Substitutions in a minibinder against an archaeal Mut7-C RNase domain protein

The target is a Mut7-C RNase domain-containing protein from a Hadesarchaea archaeon. The site spans several helices and the neighbouring strands and loops, mixing charged, polar and hydrophobic side chains. All structures and outcomes here are computed, with each effect drawn from a comparison of predicted interfaces, and none is measured.

Target sequence: MFRWVGNGLGPLTNSGMRFVADGMLGRLARWLRLTGHDVVYINELDLPPEKQDEFLLAQASKGLVLLTSDLRLYRKSRRSGFKAVLIQASKLSEQLLEVSKALPELEVDLEKSRCPVCNGELEEAERGEVEGLVPRTVLERQENFWRCVQCGKIYWQGTHWRNILETLEEFRRRRNGSNP

Starting binder, 68 residues: DLLAEYLTDEEFERFKEQEEFGPEYYEREDGYVELYFNDLREKYVAVVFVDGEEYTYEYDDGEWYEVR

Predicted structure:
């Protein structure tokens, strides 16, 4: 799978922002996890539709930033004094830009990547721990592995990782070009 | 077709139902395929790894096309 390793960011603080995302924003939620943020994604909770707005607002009342494409929910959250970002774009790169504009303090820290699938923490895994759990050709080509402590999924820096880095670089480029 | 040896239609349809994130891997005796969604190009991508080589395919208009 993937994890960005060894790229020194020189962090002064470890605080990642925490988010709760509505059901239309799964890709955004998972990308924010990759950038070092704790993101609750509503579709992973198997809540009936009629309970979802209440849950999202409850999480926002606890200090999580609400990400939603629903204008009514956005306005309700704002009237209650909670942080919310309205996401109107359909392309992920535009959605990331919308979040960055609304939250200029947003940081990317790939050393603090979380499991994009389940939001769990990632820890390094030894080759002996992953033998038999990943394709043999991956073991032959890759030196470093990570495992999610929550769901157990194994990650490495394969072809998908290079695509992730390209996506983040495009996001960074567009953020720098939007406003001084 | 090389890709058909590593990725079935059923596997691809199941992958699409996972909300378009996270690579999946389908292992065969002599290699594997990595399947993911490229967010910049908004296309599904399959990469076959066999005999130390990579073969990349993109899904467009209901068909897979090899890319260089």
């Amino acid at each position: 799978m993937f994890r960005w390793v060894g790229n020194g960011l020189g962090p002064l603080t470890n605080s990642g922002m925490r988010f709760v995302a509505d059901g239309m924003l799964g890709r955004l939620a998972r990308w924010l996890r990759l950038t070092g943020h704790d993101v609750v994604y509503i579709n992973e909770l198997d809540l009936p539709p009629e309970k979802q707005d209440e849950f999202l607002l409850a999480q926002a009342s606890k200090g999580l930033v609400l990400l939603t494409s629903d204008l009514r929910l956005y306005r309700k959250s704002r009237r209650s004094g909670f942080k919310a970002v309205l996401i109107q774009a359909s392309k992920l790169s535009e959605q990331l830009l919308e979040v960055s504009k609304a939250l200029p303090e947003l940081e990317v820290d790939l050393e603090k990547s979380r499991c994009p699938v389940c939001n769990g923490e990632l820890e390094e895994a030894e080759r002996g721990e992953v033998e038999g759990l990943v394709p043999r050709t991956v073991l032959e080509r890759q030196e470093n592995f990570w495992r999610c402590v929550q769901c157990g999924k194994i990650y490495w820096q394969g072809t998908h990782w290079r695509n992730i880095l390209e996506t983040l670089e495009e996001f960074r480029r567009r953020r720098n070009g939007s406003n001084p | 077709d090389l890709l058909a040896e590593y990725l079935t239609d059923e596997e691809f349809e199941r992958f699409k139902e996972q909300e378009e994130f996270g690579p999946e891997y389908y292992e065969r005796e002599d290699g594997y395929v990595e399947l993911y969604f490229n967010d910049l190009r908004e296309k599904y991508v399959a990469v076959v790894f066999v005999d130390g080589e990579e073969y990349t395919y993109e899904y467009d208009d209901g068909e897979w096309y090899e890319v260089r």

Each round alters the baseline, the best design so far. Substituted positions always belong to the binder.

Round 1 introduces E20→L/N38→D. Loop residue E20 has no persistent partner, while strand residue N38 hydrogen-bonds to target N163. The predicted verdict is a gain, and both substitutions enter the baseline. L20 meets target V117 and D38 keeps the hydrogen bond. The added hydrophobic contact may help, although the two effects cannot be separated.

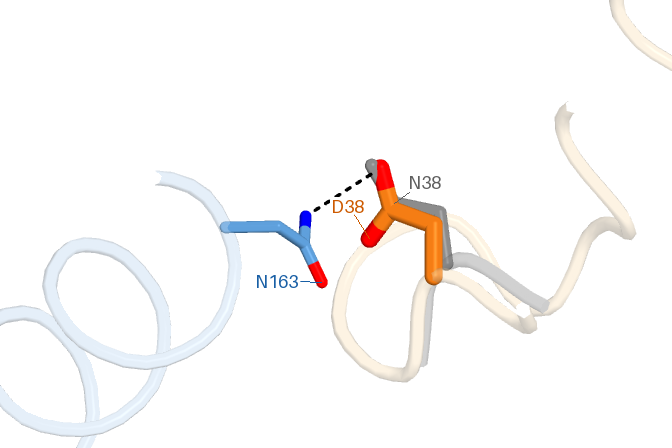
N38→D beside target N163, with the old side chain gray, the new one orange and target residues blue. In every panel, a dashed line is a polar contact in that particular model; the description keeps to bonds found in a majority of the models.

Round 2 tries E19→D/L40→I, both in loops. E19 hydrogen-bonds to target Y41, and L40 lies against target E166, T167 and E170. The pair probably leaves the binder less tightly bound, and is dropped. D19 trades its bond for a backbone one to target R30, and I40 loses target E170. The shorter acid and the earlier-branching isoleucine may both lack reach.

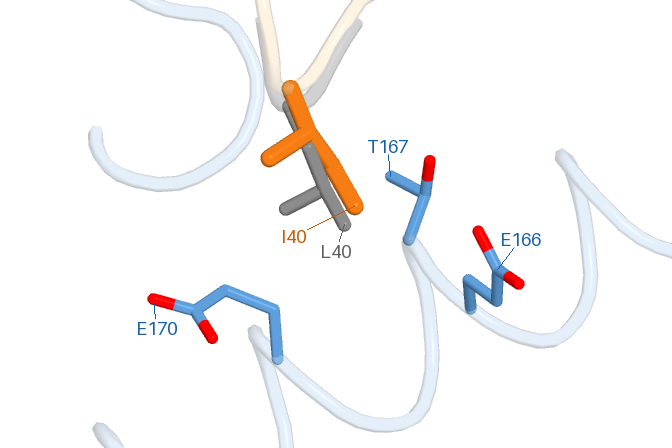
L40→I with target E166, T167 and E170.

Round 3 tests E24→F/Y36→W on adjacent strands. E24 forms a salt bridge with target K153, and Y36 covers target T159, H160 and N163. The modelled binder holds the target less firmly, so the baseline stands. W36 keeps those neighbours and adds a hydrogen bond to target N163, but F24 finds no lasting partner. Losing the charge pair plausibly outweighs anything the larger ring offers.

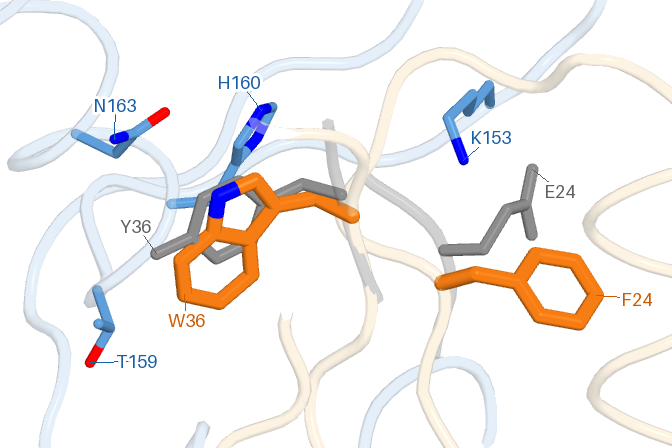
E24→F/Y36→W with target K153, T159, H160 and N163.

Round 4 brings F21→W/Y36→L. Loop residue F21 rests against target R27 and R30, and Y36 against target T159, H160 and N163. The predicted hold loosens, and neither change is kept. W21 touches target R30, L34 and P116, whereas L36 only grazes the tyrosine's partners. Leucine may cover that surface too thinly, though the bulkier tryptophan could also contribute.

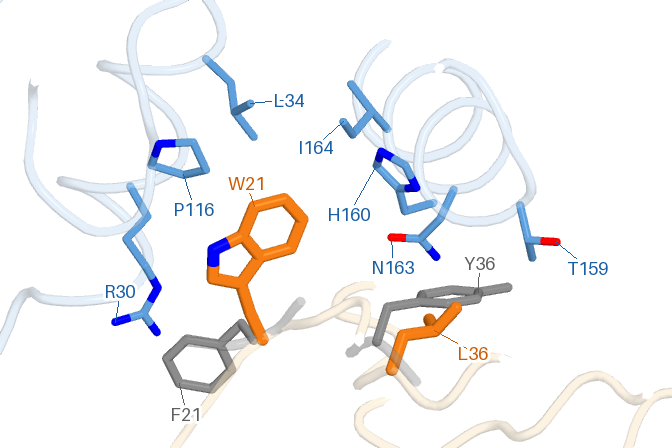
F21→W/Y36→L with target R30, L34, P116, T159, H160 and N163.

Round 5 makes G22→P/E27→F. Loop residue G22 just brushes target R30, while strand residue E27 touches target P135 and hydrogen-bonds to the backbone of target R136. Binding is expected to increase greatly, and this variant becomes the baseline. P22 settles against target P116, V117 and Y155, and F27 against target P135, V138 and W156. Both rings cover hydrophobic surface, and proline may also stiffen the loop.

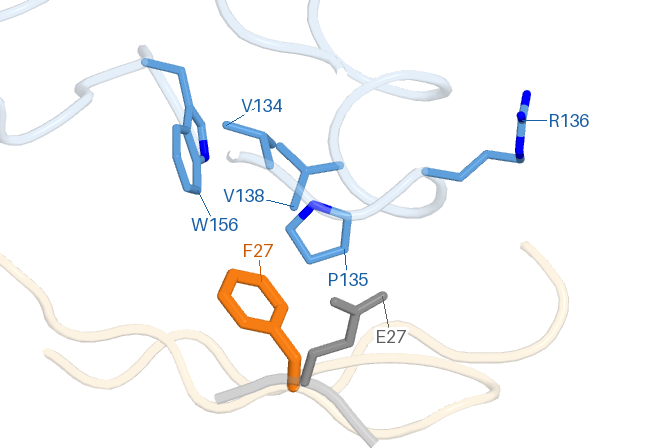
E27→F with target P135, R136, V138 and W156.

Round 6 examines F21→K/D39→V. F21 now sits among target R30, W31, L34, P116 and I164. Loop residue D39 forms a salt bridge with target R27, hydrogen-bonds to target W31 and touches target L92. The computed verdict is a large loss, and the pair is discarded. K21 retains only a backbone hydrogen bond to target R30. V39 contacts target W31, L92, S93 and T167 but forfeits both polar interactions. Each side chain seems mismatched, with charge replacing a hydrophobic group at one position and the reverse at the other.

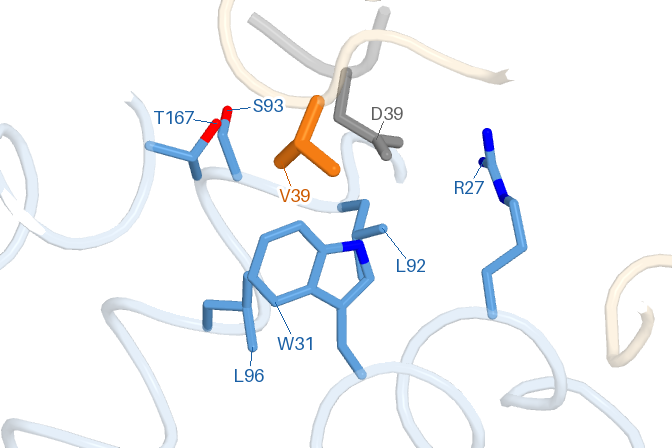
D39→V with target R27, W31, L92, S93 and T167.

Round 7 applies E34→D/F37→Y within one strand. E34 hydrogen-bonds to the backbone of target T159 and H160 and to the histidine side chain, and F37 touches target R27. The binder is predicted to bind much less tightly, leaving the baseline in place. Y37 keeps its contact, but D34 reaches only target H160 and loses the backbone bonds. Aspartate is probably too short to reach the backbone at the start of this target helix.

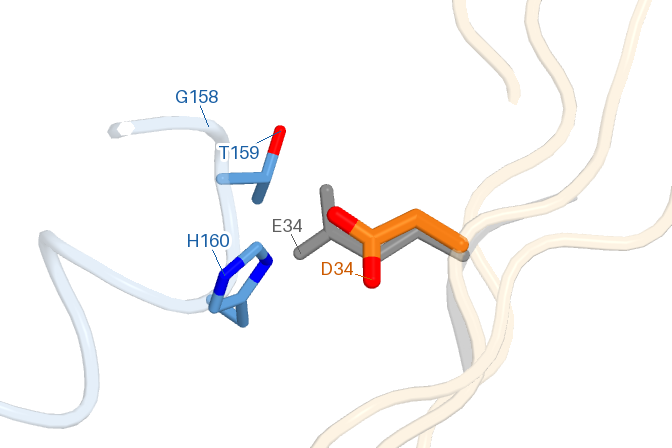
E34→D with target G158, T159 and H160.

Round 8 introduces Q18→T/F21→M in the same loop. Q18 has no regular partner, and F21 contacts target R30, W31, L34, P116 and I164. The modelled binder holds the target more firmly, and both changes are carried forward. T18 also stays clear of the target. M21 keeps target R30, W31 and I164, while binder E19 gains a hydrogen bond to the backbone of target R27. Flexible methionine may let the loop seat better, but an indirect effect of threonine remains possible.

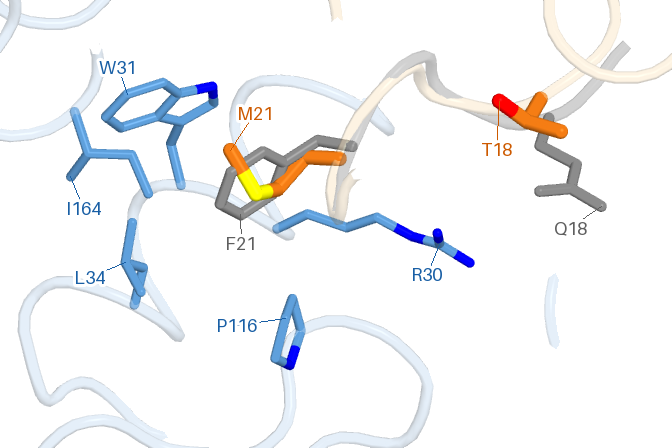
Q18→T/F21→M with target R30, W31, L34, P116 and I164.

Round 9 tries F27→H/F37→G. F27 lies over target P135 and V138, and F37 now only skims target R27 and N163. The predicted hold loosens sharply, so the baseline is retained. H27 loses target V138, and G37 merely brushes target N163. Histidine likely covers the hydrophobic patch less well, and glycine may destabilise its strand.

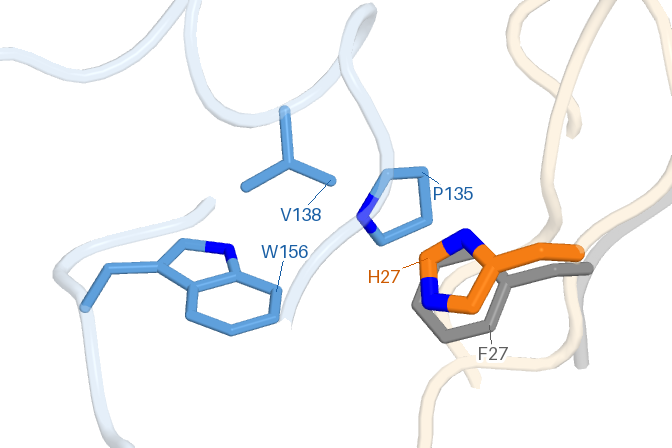
F27→H with target P135, V138 and W156.

Round 10 tests E19→Q/F27→K. E19 contacts target G26, R30 and Y41, with hydrogen bonds to target Y41 and the backbone of target R27, while F27 covers target P135 and V138. Binding is expected to decrease, and the variant is set aside. Q19 keeps most of its partners but loses target Y41. K27 misses target V138, as histidine does, again suggesting that this patch prefers a nonpolar side chain.

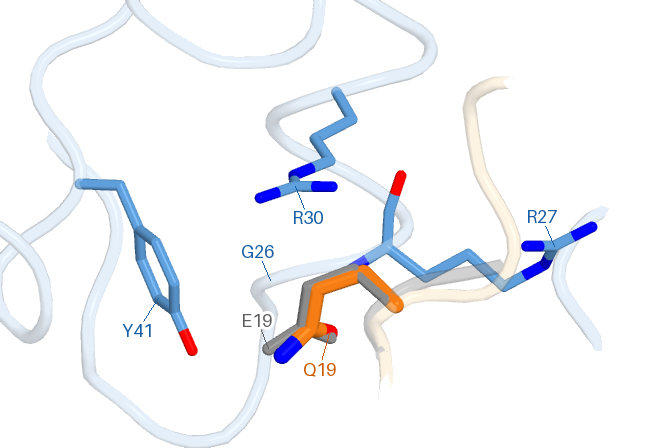
E19→Q with target G26, R27, R30 and Y41.

Round 11 makes P23→R/R41→E, both in loops. P23 touches target H160, and R41 forms a salt bridge with target E166. The predicted verdict is a large loss, and neither is adopted. R23 adds contact with target Y155 and a hydrogen bond to the backbone of target W156, but E41 has no stable partner. The charge reversal probably turns attraction into repulsion, and removing proline may relax the other loop.

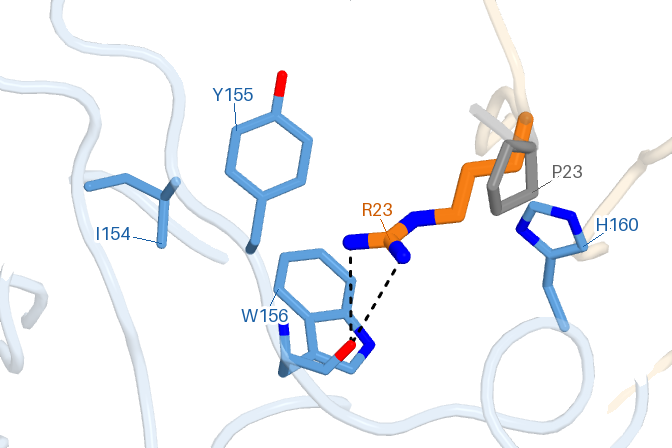
P23→R with target Y155, W156 and H160.

Round 12 examines M21→H/Y32→F. M21 nestles among target R30, W31 and I164, and strand residue Y32 meets target T137, V138 and R141. The pair probably leaves binding much weaker, and the baseline stays. F32 keeps the same neighbours, whereas H21 only grazes target R27 and R30, and binder E19 loses several contacts. This points to polar histidine unseating the loop, although the missing tyrosine hydroxyl is not tested alone.

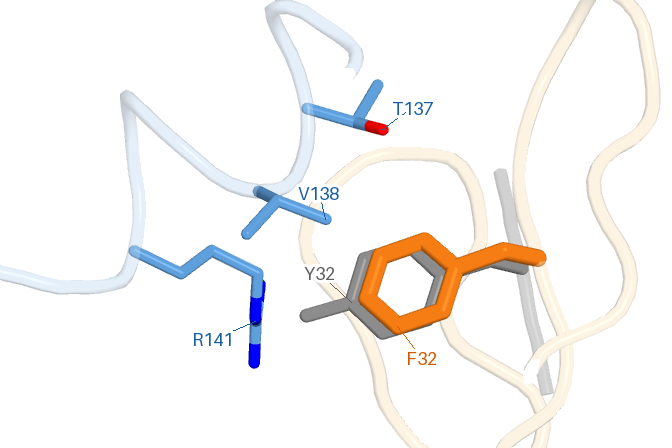
Y32→F with target T137, V138 and R141.

Round 13 applies M21→S/P22→E. M21 contacts target R30, W31 and I164, and P22 contacts target P116, V117 and Y155. The modelled binder holds the target far less firmly, and both are dropped. S21 scarcely reaches target R27 and R30, and E22 keeps only target P116. Two polar side chains apparently cannot sustain the loop's hydrophobic contacts.

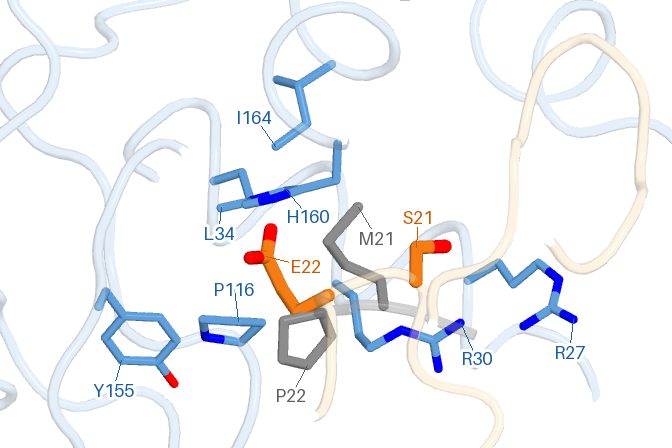
M21→S/P22→E with target R27, R30, P116, Y155 and I164.

Round 14 brings F37→Q/L40→R. F37 lightly touches target R27 and N163, and L40 rests along target E166, T167 and E170. The predicted hold loosens greatly, so the baseline is kept. Q37 hydrogen-bonds to target R27, and R40 forms salt bridges with target E166 and E170 while losing target T167. These new bonds do not explain the result. Lost nonpolar packing and rearranged contacts at binder E19 may matter more.

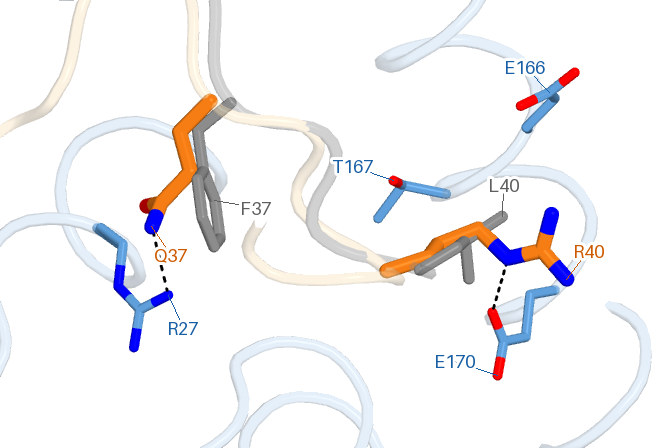
F37→Q/L40→R with target R27, E166, T167 and E170.

Round 15 tests E19→D/E34→Y. E19 bonds to target Y41 and the backbone of target R27, and E34 to the backbone of target T159 and H160. Binding is expected to decrease sharply, and the pair is not retained. The binder sits differently on the target, with D19 touching target Y41 and hydrogen-bonding to target N43, and Y34 touching only target H160. As in round 7, losing the backbone bonds at position 34 is a likely cause.

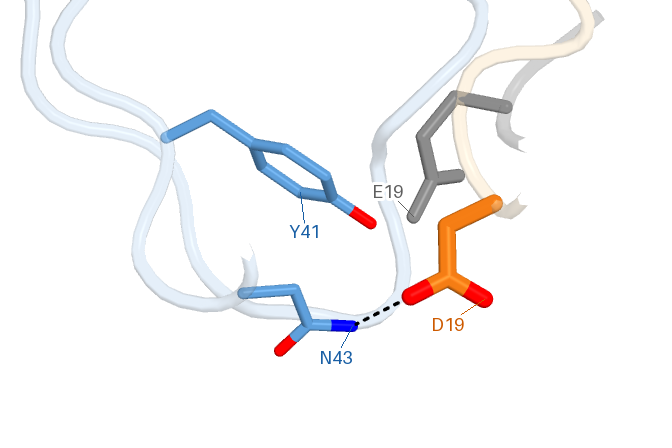
E19→D with target Y41 and N43, the old binder overlaid on the new pose.

The best design is the round 8 variant, carrying Q18→T/E20→L/F21→M/G22→P/E27→F/N38→D. Its interface is confidently modelled, and it is predicted to bind far better than the starting design.

Final binder: DLLAEYLTDEEFERFKETELMPPEYYFREDGYVELYFDDLREKYVAVVFVDGEEYTYEYDDGEWYEVR

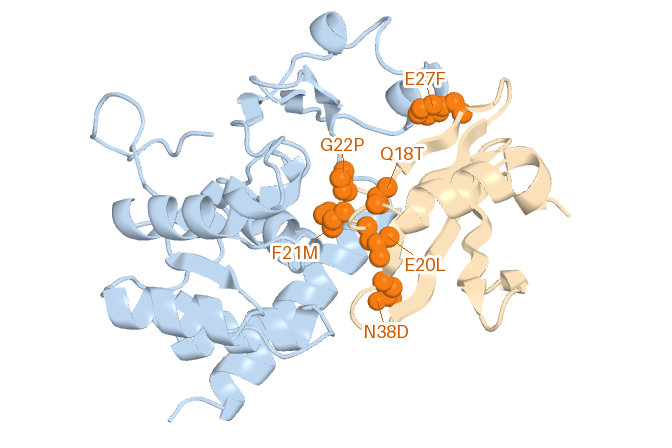
The final complex, with the target pale blue, the binder pale orange and side chains that differ from the start as orange spheres.

Although every substitution is tested in a pair, the predictions consistently favor nonpolar side chains on the target's hydrophobic patches. These are methionine or phenylalanine at binder position 21 by target W31 and I164, proline at 22 by target P116, V117 and Y155, and phenylalanine at 27 over target P135 and V138. They also favor keeping binder Y36 against target H160 and N163, and binder L40 along target E166, T167 and E170.

The favored polar contacts depend on reach and charge. Binder E19 bonds to target Y41, binder E34 to the backbone of target T159 and H160, binder D39 to target R27 and W31, and binder R41 to target E166. The predictions disfavor polar residues at binder positions 21, 22 and 27, shortening either glutamate, removing existing charge pairs, and trading nonpolar packing for extra polar bonds.